Client: This site mixes charged side chains, greasy ones and strand backbone. How can a nanobody cover it while paying for the water stripped from its polar groups?

Consultant: That takes well-placed polar partners and a close hydrophobic fit. Structures and binding effects here are model predictions, not experimental findings.

Client: The target is a cyclic nucleotide-binding domain-containing protein from Nocardioidaceae: MSDTDHDLAALPGIGTLPAQTLRRVSELGRSLRIPADWTPIHQSEPADKAYLVLSGHLDVVRDGERVARLGPGSLAGEMGLVDHRLRNARLTTTDPVRVLAWTKEDFARLRRDLPDFDEHVRHVAQDRHHDNAS

The starting nanobody is: DVQLQESGGGSVQAGGSLTLSCTASGLVDKIEMMGWYRQAPGKERELIATIIGEILRMYKDSVQGRFIITRDNTGDNTKSTVTLQMNRLKPEDTAVYYCNTEVEKKFRETWGQGTRVTVSS

Here is the predicted structure of the unmutated complex.
């Protein structure tokens, strides 16, 4: 039982997944503290990473305008990982943020191996794609 | 029990480039994360670039697009090298640059001497 496992279970949305699923999610992930004024995902970068917000917020910026703010429990980069060719927005920090991060390969492995996690990711990507298209 | 050596610092004019190098030896196959930090006199040390594994990279906004972190391991797991290519350098990039690493989920508690970068206008 790790601190990251407990952190995941307390998160909205993803925290409703089975404990076995959350353990695998945390095992392949890497906990990071991102300082203020960083850009973890640039708008034109290759689709090569995914983040789960553990605490703090990621600002989603498109064409210089903040279009969303992702709080704890939110997945970031999932639209770009679903569409392997492009990311559709820049993610930035204005305050420190803790995230759980994965490489593209490990994130794909989690989705392949854990149907409940894959369904969650698809649901989030579908909702976020609708919001971003407006 | 990882040993780190920073190198590559020097003096350049604004707009110039430098490549910093950090060579890790010892238990390099257990290095999960390496990062570059910098510290100007009287300021706190700040993380400016990090690499997890060999491909997951993040940068502080002030260096994004100008600095590139890469990691290369030797095939026998005795050395790992992380470089920081610094382009279009500005006077505010003047600092002592340090690398550090996480092994088995634990950062090294000590810092090396670092390598000084001076950018004059």
């Amino acid at each position: 039982m790790s601190d990251t496992d407990h952190d995941l279970a307390a998160l909205p949305g993803i925290g409703t997944l089975p404990a076995q699923t959350l353990r695998r999610v945390s095992e392949l992930g890497r906990s990071l503290r991102i300082p203020a004024d960083w850009t973890p995902i640039h708008q034109s970068e290759p689709a090569d990473k995914a983040y789960l917000v553990l605490s703090g917020h990621l600002d989603v910026v498109r064409d210089g305008e903040r279009v969303a703010r992702l709080g704890p429990g939110s997945l970031a980069g999932e639209m770009g990982l679903v569409d392997h060719r492009l990311r559709n927005a820049r993610l930035t920090t204005t305050d420190p943020v803790r995230v759980l991060a994965w490489t593209k390969e490990d994130f794909a492995r989690l989705r392949r191996d854990l149907p409940d996690f894959d369904e969650h990711v698809r649901h989030v990507a579908q909702d976020r794609h609708h919001d971003n298209a407006s | 029990d990882v040993q780190l050596q920073e190198s590559g610092g020097g003096s350049v004019q604004a707009g110039g480039s430098l490549t910093l190098s950090c060579t890790a030896s010892g238990l390099v196959d257990k290095i999960e994360m390496m990062g570059w930090y910098r510290q100007a006199p009287g300021k706190e040390r700040e993380l400016i670039a990090t690499i997890i594994g060999e491909i997951l990279r993040m940068y502080k906004d002030s260096v994004q697009g100008r600095f590139i972190i890469t990691r290369d391991n030797t095939g026998d797991n005795t050395k790992s090298t992380v470089t920081l290519q610094m382009n279009r350098l500005k006077p505010e990039d003047t600092a002592v640059y340090y690398c550090n690493t996480e092994v088995e989920k634990k950062f090294r508690e000590t810092w090396g001497q670092g390598t000084r970068v001076t950018v004059s206008s």

Numbering runs sequentially along each chain, and all mutations are in the nanobody. What does Gly53Asp + Leu56Tyr + Phe107Gly do?

Consultant: Predicted binding is improved, and this becomes the parent sequence. The start has no reliable docking position. Now, in CDR2, Asp53 forms a salt bridge with target Arg30, while Tyr56 rests against target Arg30, Leu32, Lys49 and Ala101. An aromatic ring plausibly suits those aliphatic surfaces, including the stems of the charged residues. Gly107 in CDR3 makes no lasting contact, but the credit cannot be divided.

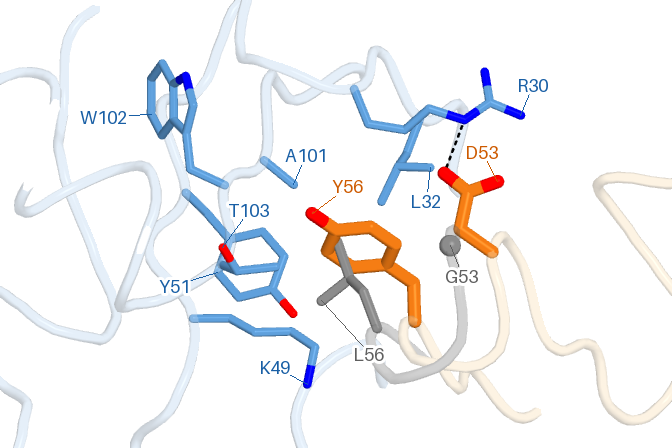
Leu56Tyr and Gly53Asp near target Arg30, Leu32 and Lys49, with old side chains gray, new ones orange and target residues blue. The close-ups each come from a single predicted structure, whose polar contacts are dashed; some don't hold up in repeat predictions, and the text doesn't count them.

Client: What about Ile52Thr + Tyr56Arg + Arg57Tyr?

Consultant: This variant is predicted to bind far worse, with no dependable pose. Ile52 normally touches target Leu32, and threonine offers less hydrophobic surface. Arg56 would also bring positive charge near target Arg30 and Lys49, which may be repelled.

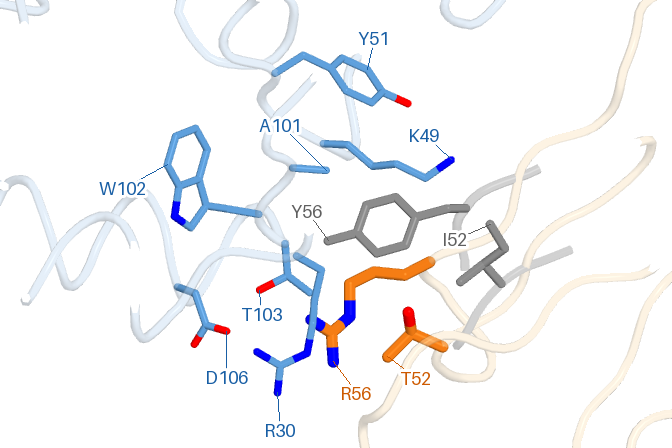
Tyr56Arg and Ile52Thr, with target Arg30, Lys49 and Ala101.

Client: And Glu32Gln + Met58Ser + Tyr59Asn?

Consultant: The modelled interaction gets much weaker, and docking becomes uncertain. In the parent sequence, CDR1's Glu32 pairs with target Arg30, Met58 covers target Ile34, Trp38 and Pro40, and Tyr59 hydrogen-bonds backbone to backbone with target Thr39. Losing both a charge and nonpolar bulk probably costs too much.

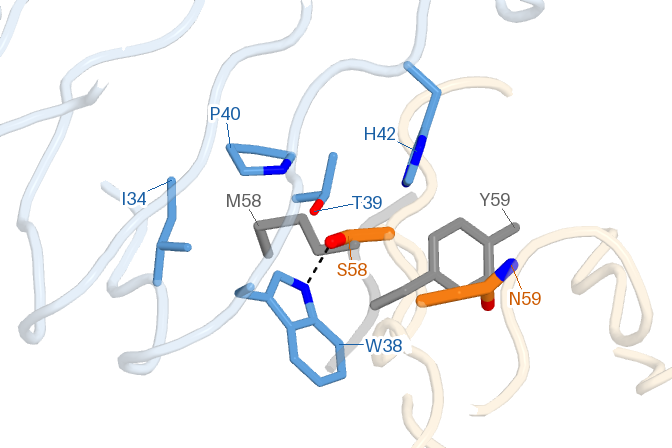
Met58Ser and Tyr59Asn, with target Ile34, Trp38, Thr39 and Pro40.

Client: How does Ile55Leu + Tyr56Leu + Met58Arg + Arg108Leu fare?

Consultant: Predicted binding is reduced. The nanobody shifts: Leu55 still touches target Lys49 but lacks Ile55's backbone hydrogen bond, Leu56 moves to target Ile34 and Tyr51, and Arg58 keeps only target Trp38. Position 108 stays out of contact. The Glu32 salt bridge and the backbone bond to target Thr39 vanish, apparently outweighing the new packing.

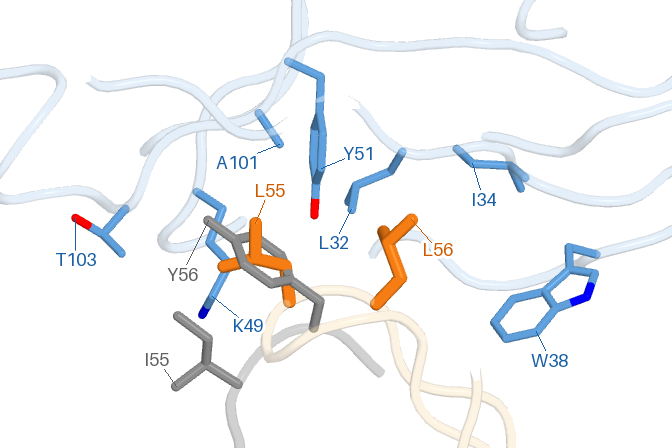
Tyr56Leu and Ile55Leu, with target Leu32, Ile34, Lys49 and Tyr51.

Client: What happens with Thr50Arg + Tyr56Leu + Arg57Lys + Tyr59Arg?

Consultant: They are predicted to diminish binding sharply, leaving no credible pose. Thr50 sits against target Trp38, where arginine may be too large, and the ring at 56 is gone too.

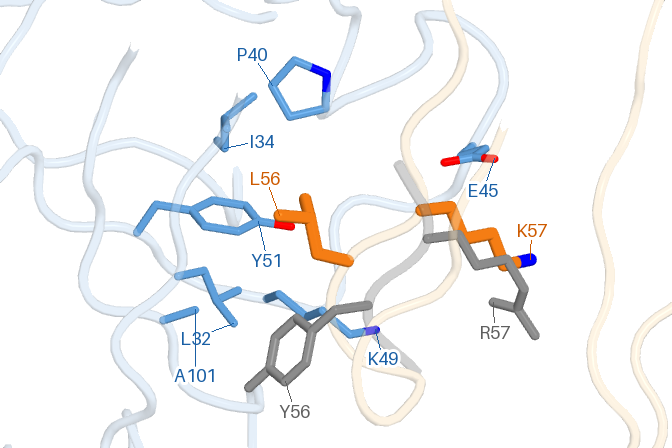
Tyr56Leu and Arg57Lys, with target Leu32, Pro40, Glu45 and Lys49.

Client: And Tyr56Val + Tyr59Asn?

Consultant: Predicted binding is greatly reduced, and the placement is unresolved. Valine probably cannot span Tyr56's patch. Asparagine could in principle keep the backbone bond at 59, though it favors extended strands less than tyrosine.

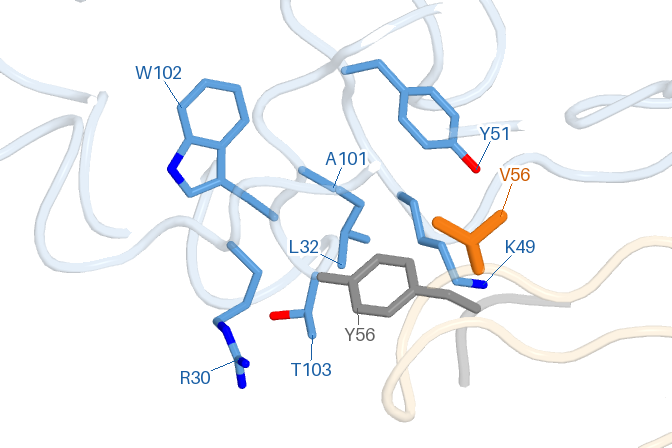
Tyr56Val, with target Arg30, Leu32, Lys49 and Ala101.

Client: What does Asp53Ser + Arg57Asn give?

Consultant: A weaker modelled interaction, without a trustworthy pose. Arg57 only grazes target Thr39 and Pro40, so the likelier cause is that neutral serine cannot replace Asp53's salt bridge to target Arg30.

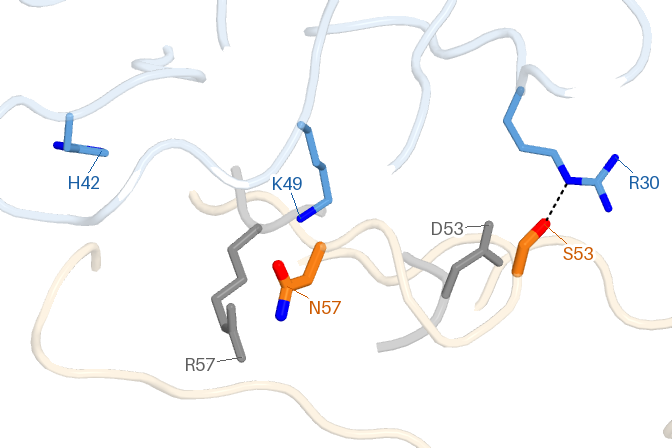
Arg57Asn and Asp53Ser, with target Arg30, His42 and Lys49.

Client: How about Lys30Glu + Glu32Asn + Ile55Val + Arg108Leu?

Consultant: The variant is predicted to bind worse. Nanobody positions 30 and 108 make no stable contact before or after. Asn32 loses the bridge to target Arg30, and Val55 merely brushes target Lys49. The shifted pose drops backbone bonds to target Asp37 and Thr39, and a new bridge from nanobody Glu102 to target Arg33 seemingly cannot compensate.

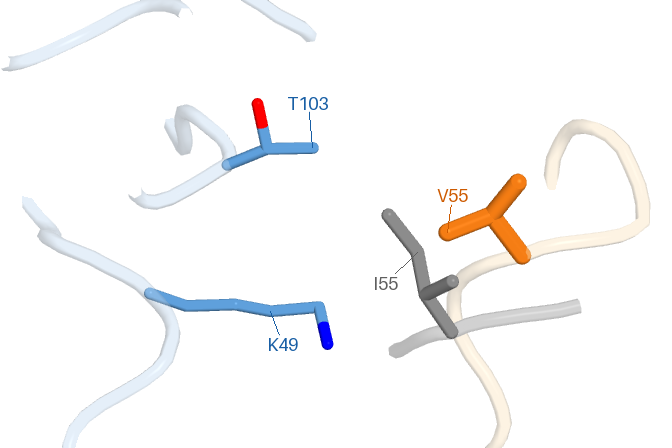
Ile55Val, with target Lys49 and Thr103.

Client: And Glu32Gln + Arg57Met + Tyr59Phe?

Consultant: Predicted binding is reduced. Gln32 and Met57 find no steady partner, and Phe59 skims target Trp38 instead of bonding to Thr39. The Glu102 bridge appears again, but the backbone bond to target Asp37 goes. The pattern resembles the previous variant, hinting that Glu32's charge helps hold the wider interface.

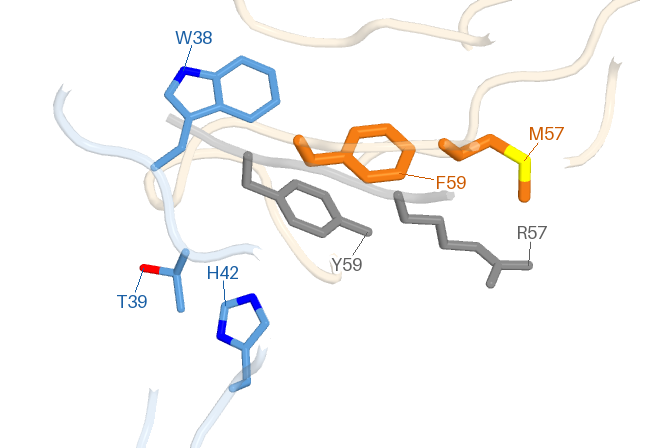
Tyr59Phe and Arg57Met, with target Trp38, Thr39 and His42.

Client: What about Glu32Val + Tyr56Leu?

Consultant: The modelled interaction gets weaker, and no clear docking position emerges. Both original residues contact target Arg30, one through charge and one through packing, so that arginine is probably left poorly held.

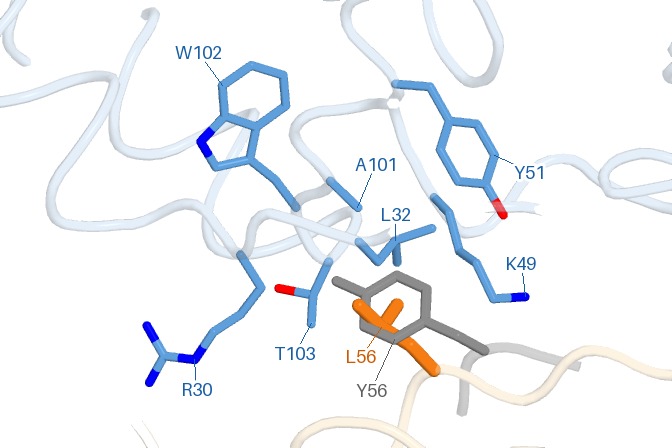
Tyr56Leu, with target Arg30, Leu32, Lys49 and Ala101.

Client: How does Asp53Glu + Tyr56His do?

Consultant: It is predicted to bind worse. Glu53 preserves the bridge to target Arg30. His56 touches target Lys49 and hydrogen-bonds to target Tyr51, but leaves Arg30, Leu32 and Ala101, while Ile55 loses its hold on target Lys49. The smaller, more polar ring looks like a poor substitute.

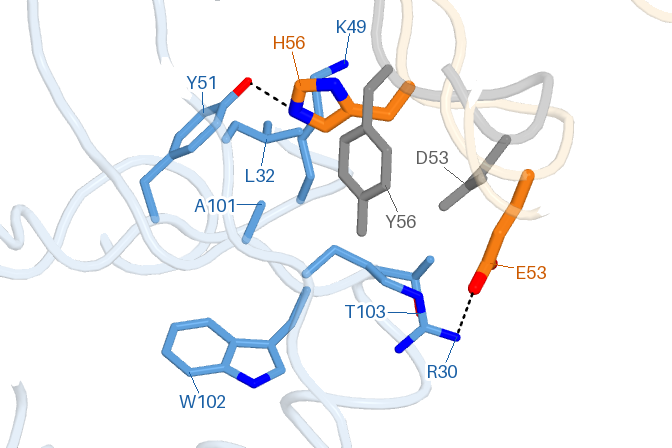
Tyr56His and Asp53Glu, with target Arg30, Lys49 and Tyr51.

Client: And Tyr56Asn + Arg57Thr + Met58Leu?

Consultant: These mutations are predicted to diminish binding. In a shifted pose, Asn56 retains only target Lys49, which Thr57 scarcely reaches. Leu58 keeps target Trp38 and Pro40 but misses Ile34. Reduced hydrophobic coverage is a reasonable explanation.

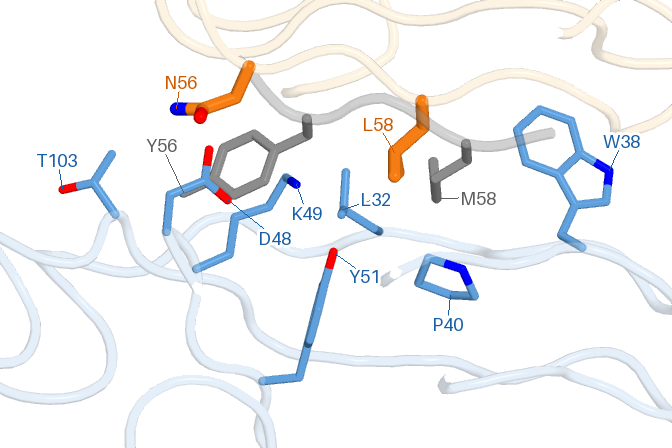
Tyr56Asn and Met58Leu, with target Leu32, Trp38, Pro40 and Lys49.

Client: What comes of Asp53Glu + Ile55Glu + Tyr56His + Met58Trp?

Consultant: The modelled interaction gets far weaker, with no settled pose. This adds two changes to a pair that already fared worse. Glu55 trades nonpolar packing on target Lys49 for charge, and rigid Trp58 may not fit where flexible methionine does. Either could deepen the loss.

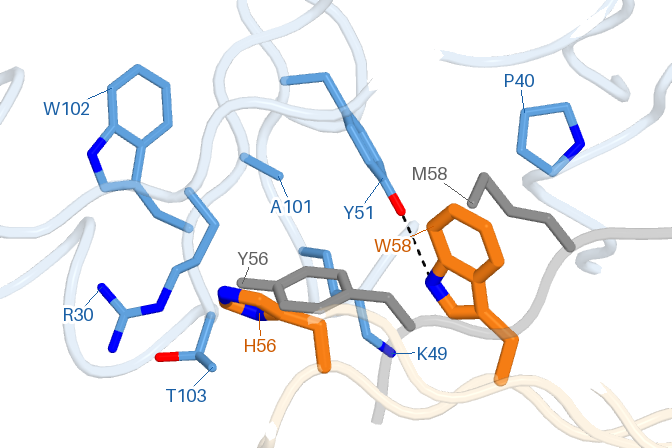
Tyr56His and Met58Trp, with target Arg30, Pro40, Lys49 and Ala101.

Client: How about Ile55Val + Tyr59Trp?

Consultant: Predicted binding is improved, making this the new parent sequence. Trp59 keeps the backbone bond to target Thr39 and extends over target His42 and Glu45, while Tyr56 gains target Trp102. Val55 only lightly touches target Lys49 and Thr103. The added packing may explain the gain, although neither mutation appears alone.

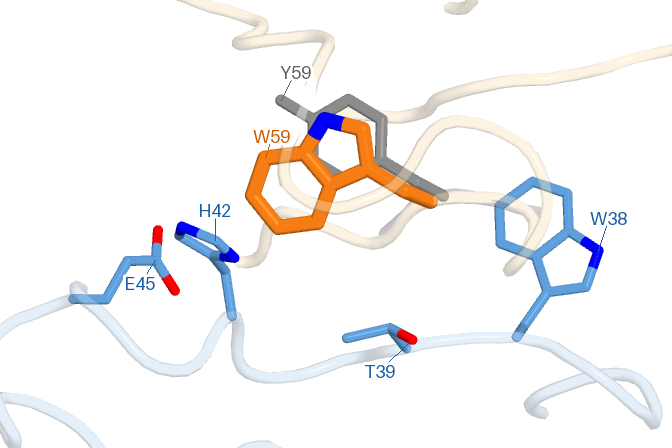
Tyr59Trp, with target Trp38, Thr39, His42 and Glu45.

Client: And Met33Arg + Glu54Gly + Arg57Gly + Trp59Leu?

Consultant: They are predicted to boost binding greatly, and all are kept. In the parent sequence, Arg57 now pairs with target Glu45; Gly57 gives that up for a backbone-to-backbone hydrogen bond with target Ile41. Leu59 retains the bond to target Thr39 and packs against Ile41 instead of His42 and Glu45. Gly54 just reaches target Gln43, and nanobody position 33 has no steady contact either way. Glycine's flexibility may let CDR2 align with the target backbone, but no single mutation can be credited.

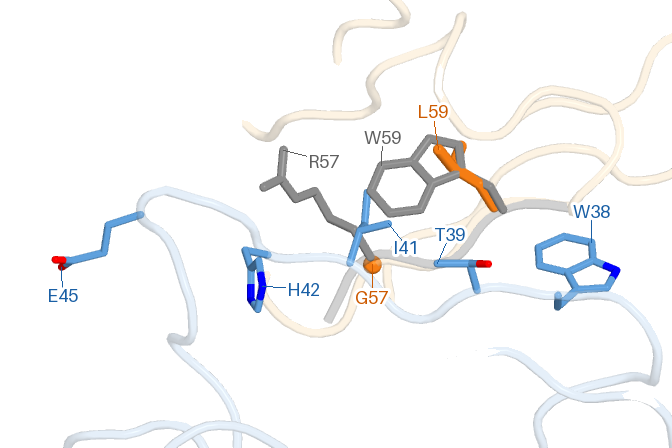
Trp59Leu and Arg57Gly, with target Thr39, Ile41, His42 and Glu45.

Client: Which design is best overall?

Consultant: That last variant, predicted to bind far better than the start, with a confidently modelled interface: DVQLQESGGGSVQAGGSLTLSCTASGLVDKIERMGWYRQAPGKERELIATIIDGVYGMLKDSVQGRFIITRDNTGDNTKSTVTLQMNRLKPEDTAVYYCNTEVEKKGRETWGQGTRVTVSS

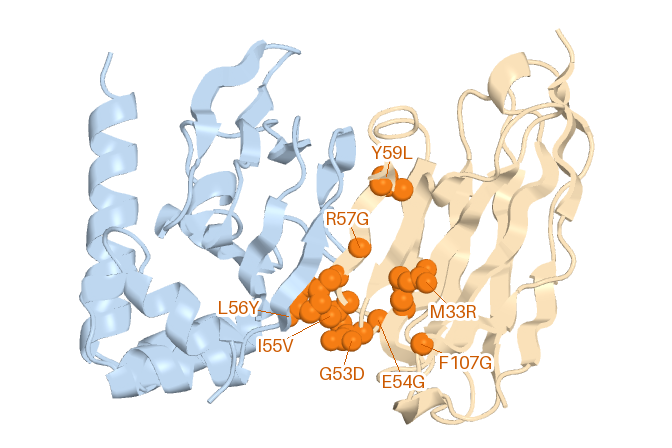
The final complex, with the target pale blue, the nanobody pale orange and side chains differing from the start as orange spheres.

Client: So what does this target want?

Consultant: The predictions favor an interface led by CDR2. Acids at nanobody positions 32 and 53 pair with target Arg30. Tyr56 covers the patch around target Leu32 and Lys49 and hydrogen-bonds to the backbone of Ala101 and Thr103. Hydrophobic Ile52 meets target Leu32, and Met58 meets target Ile34 and Trp38.

Backbone pairing matters too: Gly57 bonds to target Ile41, Leu59 to Thr39 and framework Asp61 to Asp37. Position 59 need not be aromatic. Asp61 also bridges to target Arg90, despite the like charge of Asp37 nearby, while nanobody Leu47 and Lys60 lie against target Trp38.

The predictions argue against neutralizing either acid, replacing Tyr56, putting polar or bulky residues at 58, or disturbing the backbone pairing. Since the mutations always come in groups, each preference remains an inference.